# Designing a minibinder against an antibiotic biosynthesis monooxygenase

The target is an antibiotic biosynthesis monooxygenase from Actinomycetota.

Target sequence: MQAAGVTDDSARVVTVFRSRLREDAGANGYYELTAKLDARARAMPGFVDAKTFTAADGERVTVVTFDNAEHQRAWGQDPEHREAQRRGREEFYSEYSISVCEERHRGVFRRG

Starting binder sequence: FRVNFYTIQLKYIGDDKYRQTILVNDKILQVIFPKEALQDTVDAAYDFAFENGFSDAFKSLDDFIDALVELFEAVSKKHGGKIKIKVLN

Here is the predicted structure of the unmutated complex.
């Protein structure tokens, strides 16, 4: 949770990873690897949230939030994460994009 | 000068070649390279973005882009000059 009103020059950093899988990605272990990386990200300092969505046309989007740029950088530089990314470029993805953004505003609504 | 967000795209474009596109504010840098340069070229982009994203280390977007071009020129030299670099506006 962002601490509104606290002086912190580190905004939350939101990473949006969009990808399209090769047809054989599942057979090559994609889902097992992504589950492992999800668990690792959740254990990193500054982890806030992560969620993966799959669109009707098959495109996958993962949104990962860290509490500041330093912690997001540490996740981006994590050796197991980097190795998984290297493997994905050759085995799992036909294309992807990674957008890394400073959060400018956040609103939350819940009924309860 | 401050970078607020960046996007790095990668696409396999056939014939063992890849296209990496880096979007920073209103500038687009495109790098096309063979498979043997894949990991170095992508690692260079990620390392640069991790070091310099969301910082004020550069006085202008042009300086930021110039540094990226120099980075990819060095990677290209390592790989026999086989990396094509293009700044798009």

All structures and binding outcomes here are computational predictions, and none has been measured.

## The binder's first helix and the target's Arg89

The first candidate, Gln39Asp, is predicted to perform like the starting design, which remains the parent, the best design so far. The binder's Gln39 rests against the target's Arg86 and hydrogen-bonds to Arg89 and Glu90. Aspartate forms a salt bridge with Arg89 but brings its negative charge close to Glu90, so attraction and repulsion may cancel.

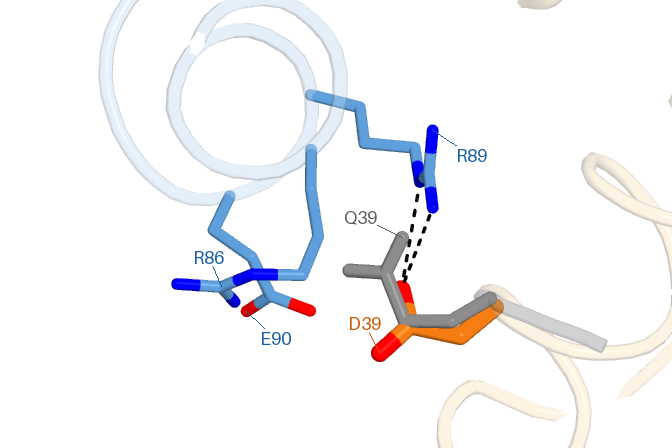
Gln39Asp, with the old side chain in gray, the new one in orange and the target's Arg86, Arg89 and Glu90 in blue. Throughout, dashed lines are the polar contacts of just the one model drawn; a bond that most other predictions lack is treated as absent in the text.

In terms of predicted binding, Gln39Met is a step backward from the parent and is dropped. Methionine lies against the target's Arg86 and Glu90 without replacing glutamine's hydrogen bonds, and the binder's Leu38 loses contact with the target's Arg89. Nonpolar contact seems a poor substitute for polar bonding on this charged patch.

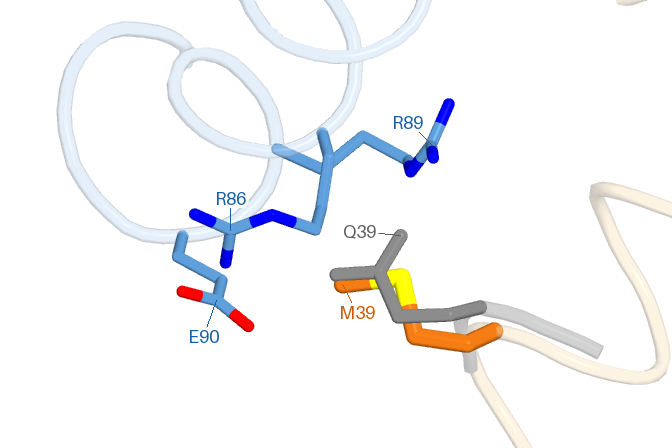
Gln39Met beside the target's Arg86, Arg89 and Glu90.

If Val42Ala is introduced, the computed verdict is improvement, and this candidate becomes the parent. Both side chains touch the target's Arg89, but the contacts one helical turn away shift. The binder's Tyr46 trades its hydrogen bond to the target's Tyr96 for one to the Gly76 backbone and settles against Gly76 and Arg82, while the binder's Phe50 leaves the target's Gln77. The smaller alanine may let the helix seat more comfortably.

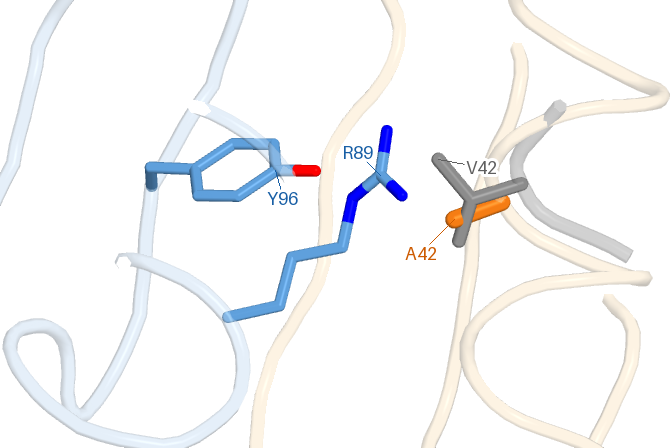
Val42Ala with the target's Arg89 and Tyr96.

Gln39Lys seems to hurt modelled binding and is not kept. In the parent, glutamine hydrogen-bonds to the target's Arg89, Glu90 and the backbone of Arg86, whereas lysine finds no lasting partner. Although it could in principle pair with Glu90, the neighboring arginines probably repel it.

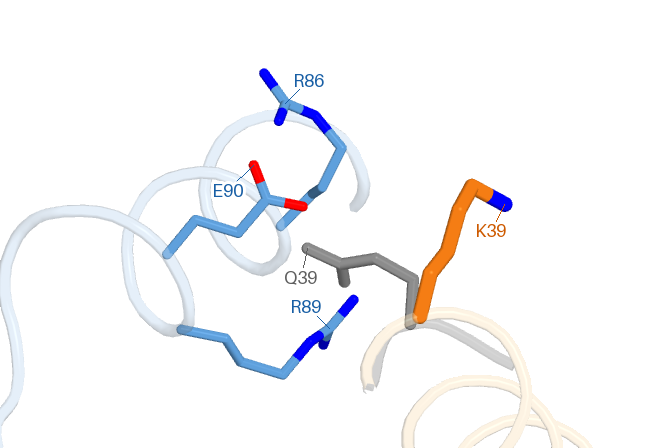
Gln39Lys near the target's Arg86, Arg89 and Glu90.

## Salt bridges to the target's Glu102 and Arg82

Applied to the parent, Arg2Glu is predicted to be neutral for binding and is set aside. This loop position loses its salt bridge to the target's Glu102. Backbone hydrogen bonds also disappear between the binder's Asn4 and that glutamate, and between the binder's Phe50 and the target's Arg73. The salt bridge may matter little because it lies near a flexible chain end.

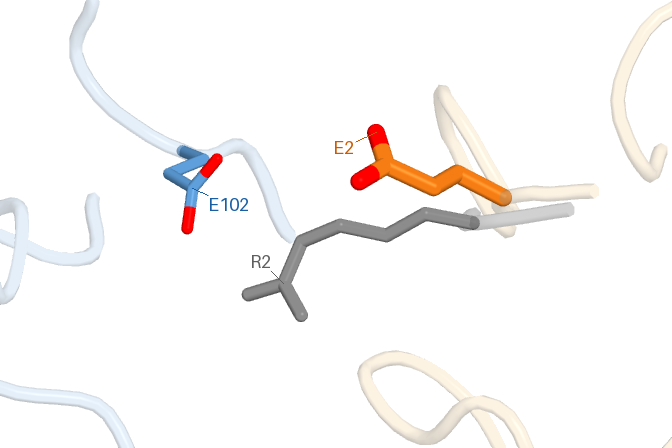
Arg2Glu with the target's Glu102.

The model estimates that Asp47His diminishes binding, so aspartate stays. From the first helix, Asp47 forms a salt bridge with the target's Arg82, which the mostly uncharged histidine only grazes. The binder's Asp43, Tyr46 and Asn4 also lose interactions with the target's Arg89, Arg82 and Glu102, respectively. A new hydrogen bond from the binder's Glu51 to the target's Gln77 apparently cannot make up for the lost charge pairing.

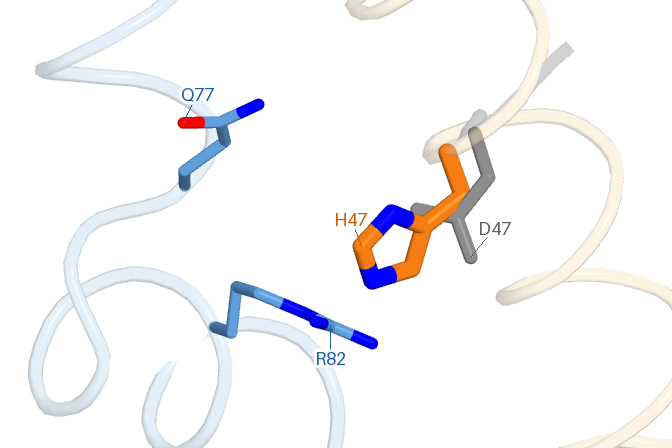
Asp47His beside the target's Gln77 and Arg82.

## The paired strands and the adjoining loop

On assessment, Gln9Glu is expected to bind like the parent and is not adopted. Both residues lie against the target's Ser97 from the binder's first strand. They have nearly the same shape, and the added charge finds no partner.

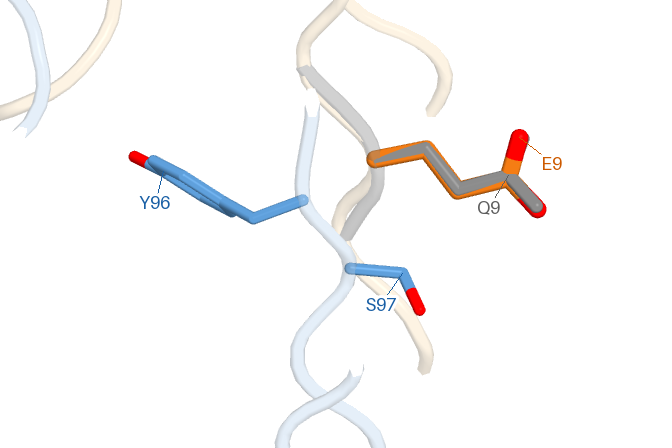
Gln9Glu with the target's Tyr96 and Ser97.

For computed binding, Asn4Val is neither a gain nor a loss, and the parent stands. Asparagine pairs its backbone with the target's Glu102 and makes further hydrogen bonds to Glu102 and Arg104. Valine merely brushes the target's Val100, Cys101 and Glu102. The lost bonds may be worth little in a loop where water can compete for them.

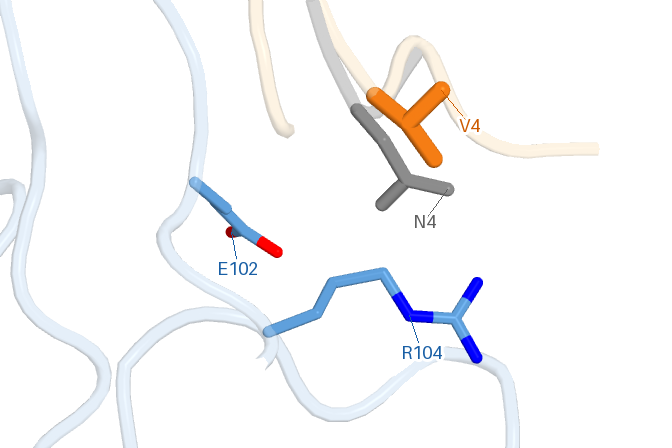
Asn4Val near the target's Glu102 and Arg104.

If Ile8Ala + Gln39Lys is introduced, the prediction is severe impairment, and both changes are discarded. Alanine keeps the backbone hydrogen bond to the target's Ile98, while lysine again forfeits the contacts of Gln39. The binder's Lys11, Tyr12 and Tyr46 lose interactions with the target's Glu95, Ser94 and Ile98, respectively. Since Gln39Lys alone costs less in the same parent, the bulk of Ile8 may help hold strand and helix in place, at least when lysine is present.

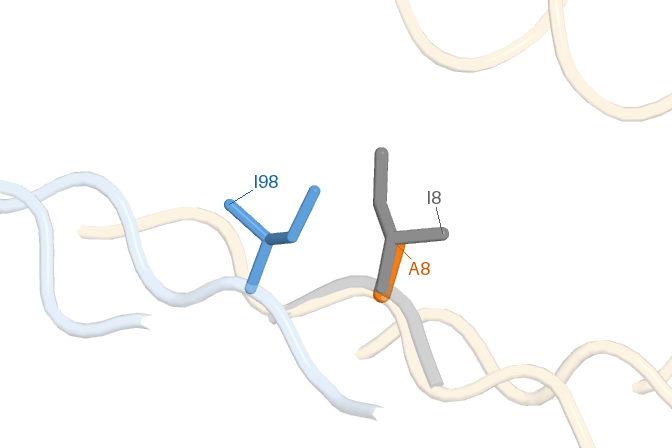
Ile8Ala with the target's Ile98.

Tyr12Gln seems not to matter for predicted binding, so tyrosine stays. This strand position keeps its main-chain hydrogen bond to the target's Ser94, a bond that needs no particular side chain. Glutamine adds a hydrogen bond to the target's Arg22 without evident benefit.

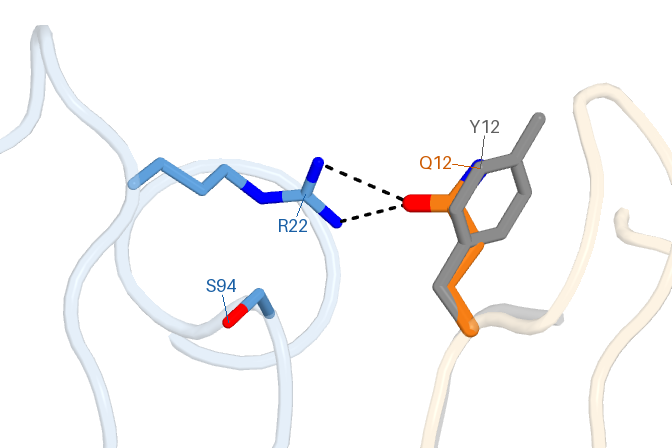
Tyr12Gln beside the target's Arg22 and Ser94.

Made in the parent, Tyr6Phe is computed to be binding-neutral and is not carried forward. Either residue pairs with the backbone of the target's Val100 and rests against that valine, which suggests that the hydroxyl is dispensable. Nearby, the binder's Phe50 exchanges its packing against the target's Arg73 for contact with Val100.

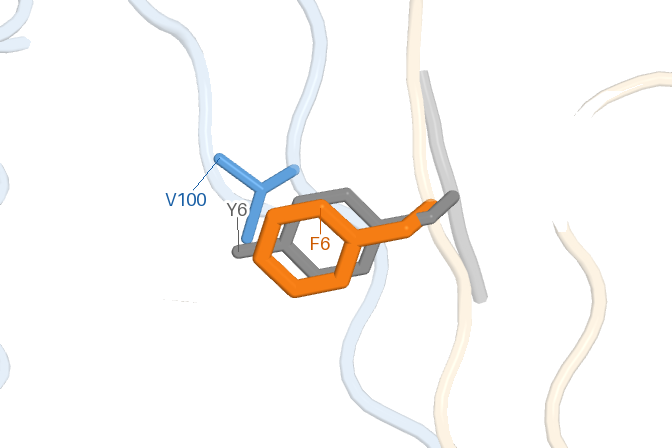
Tyr6Phe with the target's Val100.

## The first helix and the loop beyond it

The model estimates that Phe50Leu boosts binding, and the change joins Val42Ala in the parent. Phenylalanine lies against the target's Gln72, Arg73 and Gly76. Leucine covers Arg73, Gly76 and Gln77 and preserves the backbone hydrogen bond to Arg73, while the binder's Phe54 gains contact with the target's Ala69. A smaller hydrophobic side chain may fit this target helix better than a rigid ring does.

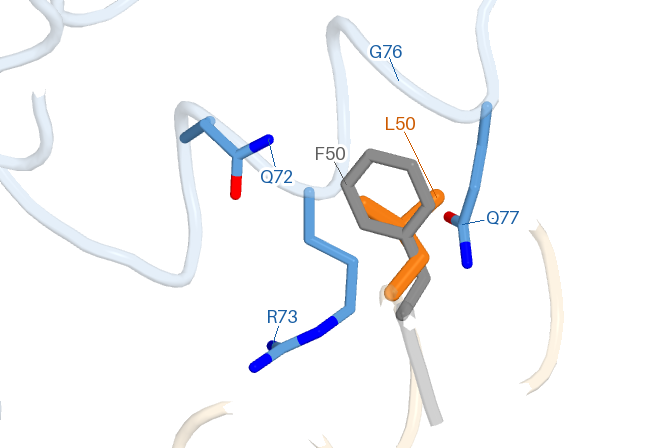
Phe50Leu with the target's Gln72, Arg73, Gly76 and Gln77.

The candidate Leu38Glu + Phe54Lys is predicted to underperform the parent by a wide margin and is dropped. Glutamate, like leucine, touches the target's Arg89, but the neighboring binder residue Gln39 loses its hydrogen bonds. In the loop, Phe54 nestles among the target's Val13, Ala69, Val100, Cys101 and Glu102, and lysine abandons this largely nonpolar patch for a salt bridge with Asp9. Either loss could be costly, and neither change is tried alone.

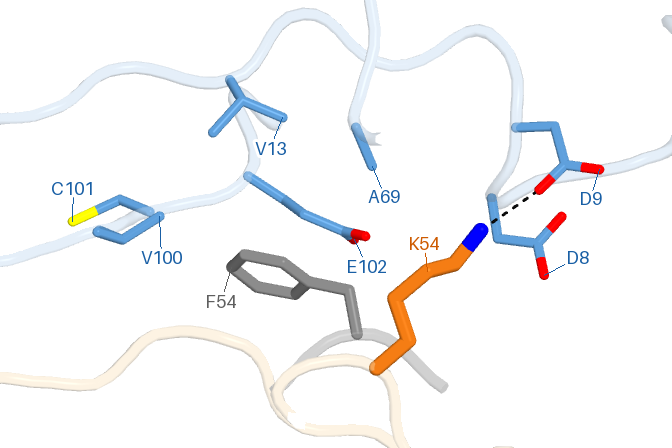
Phe54Lys with target residues including Asp9, Val13, Ala69, Val100 and Cys101.

## The binder's first strand and the margins of the interface

In terms of modelled binding, Gln9Val is level with the parent and is not kept. Valine touches the target's Ser97 just as glutamine and glutamate do, so this strand position appears to accept polar, acidic and nonpolar side chains alike.

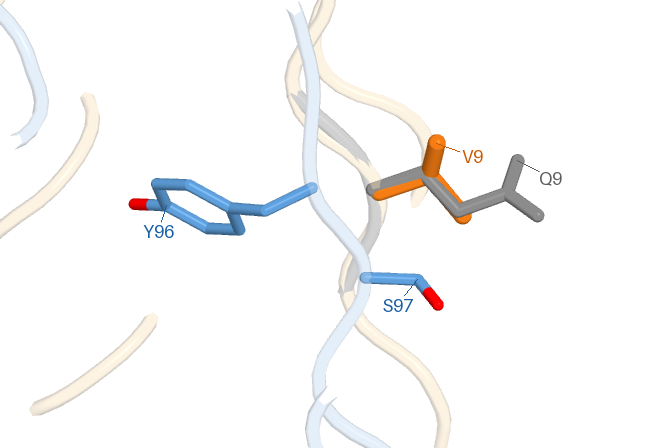
Gln9Val beside the target's Tyr96 and Ser97.

If Leu71Tyr is introduced, no change in binding is expected, and leucine stays. The position belongs to the binder's second helix, where neither side chain makes a persistent contact with the target, which probably explains the indifference.

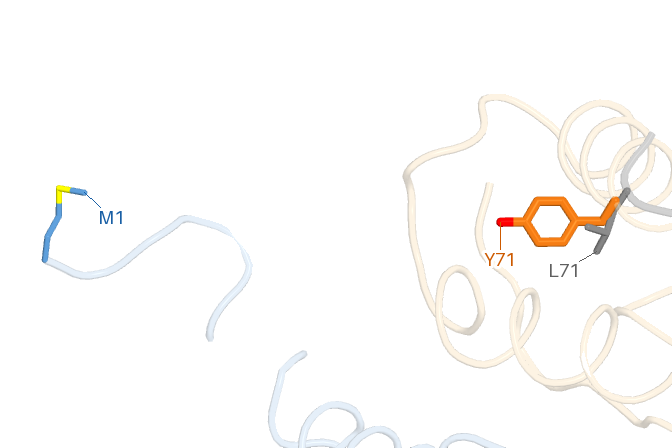
Leu71Tyr with the target's Met1.

Glu51Leu appears to make no difference to computed binding, so the parent is retained. Both side chains only skim the target's Arg73 from the first helix. The binder's Phe54 loses its contact with the target's Ala69, which suggests that this particular contact is not essential.

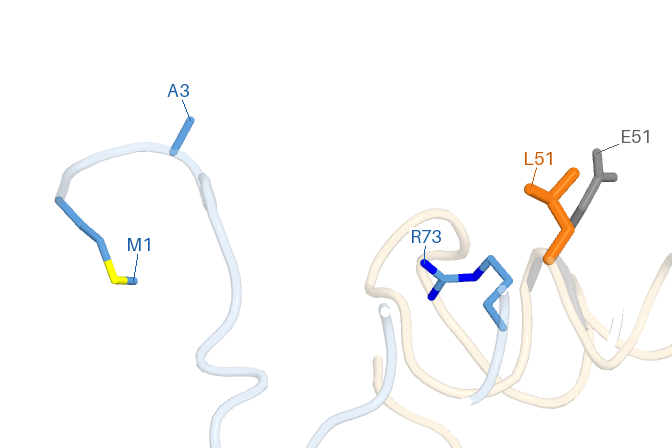
Glu51Leu with the target's Met1, Ala3 and Arg73.

Applied to the parent, Phe5Ser + Asn25Gly is predicted to favor binding, and both changes are kept. In the first strand, serine touches the target's Cys101 as phenylalanine does, while binder loop position 25 has no stable contact with the target before or after. The contacts do not explain the gain, and neither change can be credited alone.

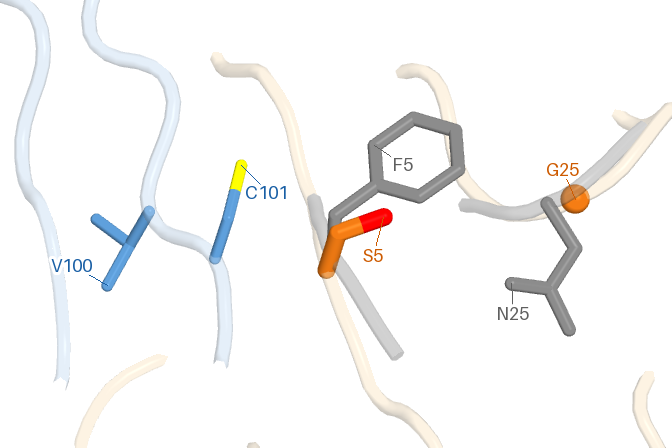
Phe5Ser + Asn25Gly with the target's Val100 and Cys101.

## The interface as a whole

The best design carries Phe5Ser + Asn25Gly + Val42Ala + Phe50Leu. It is predicted to bind far better than the starting design, and its interface is modelled with confidence.

Final binder sequence: FRVNSYTIQLKYIGDDKYRQTILVGDKILQVIFPKEALQDTADAAYDFALENGFSDAFKSLDDFIDALVELFEAVSKKHGGKIKIKVLN

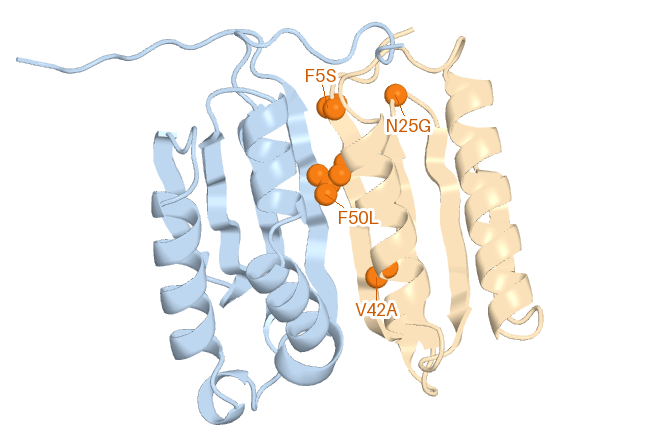
The whole final complex, with the target in pale blue, the binder in pale orange and the side chains that differ from the start as orange spheres.

The predictions favor a binder that pairs a strand with the target's Ser94 to Glu102 and lays a helix along its arginine-rich surface. The strand holds on through the backbones of binder residues 6, 8, 10 and 12. Positions 6, 9 and 12 tolerate the substitutions tried, whereas Ile8 is best left bulky. Ser5 and Gly25 are favored as a pair.

On the binder's helix, the models favor acidic Asp43 and Asp47 facing the target's arginines, and a hydrogen-bonding glutamine at 39, where aspartate does about as well. They prefer a small alanine at 42 and leucine over phenylalanine at 50. The binder's Tyr46 contacts both the target's helix and its strand, and Phe54 covers the nonpolar patch around the target's Val13 and Val100, although neither is varied alone.

The predictions argue against lysine or methionine at binder position 39, histidine in place of Asp47, and charged residues replacing Leu38 and Phe54 together.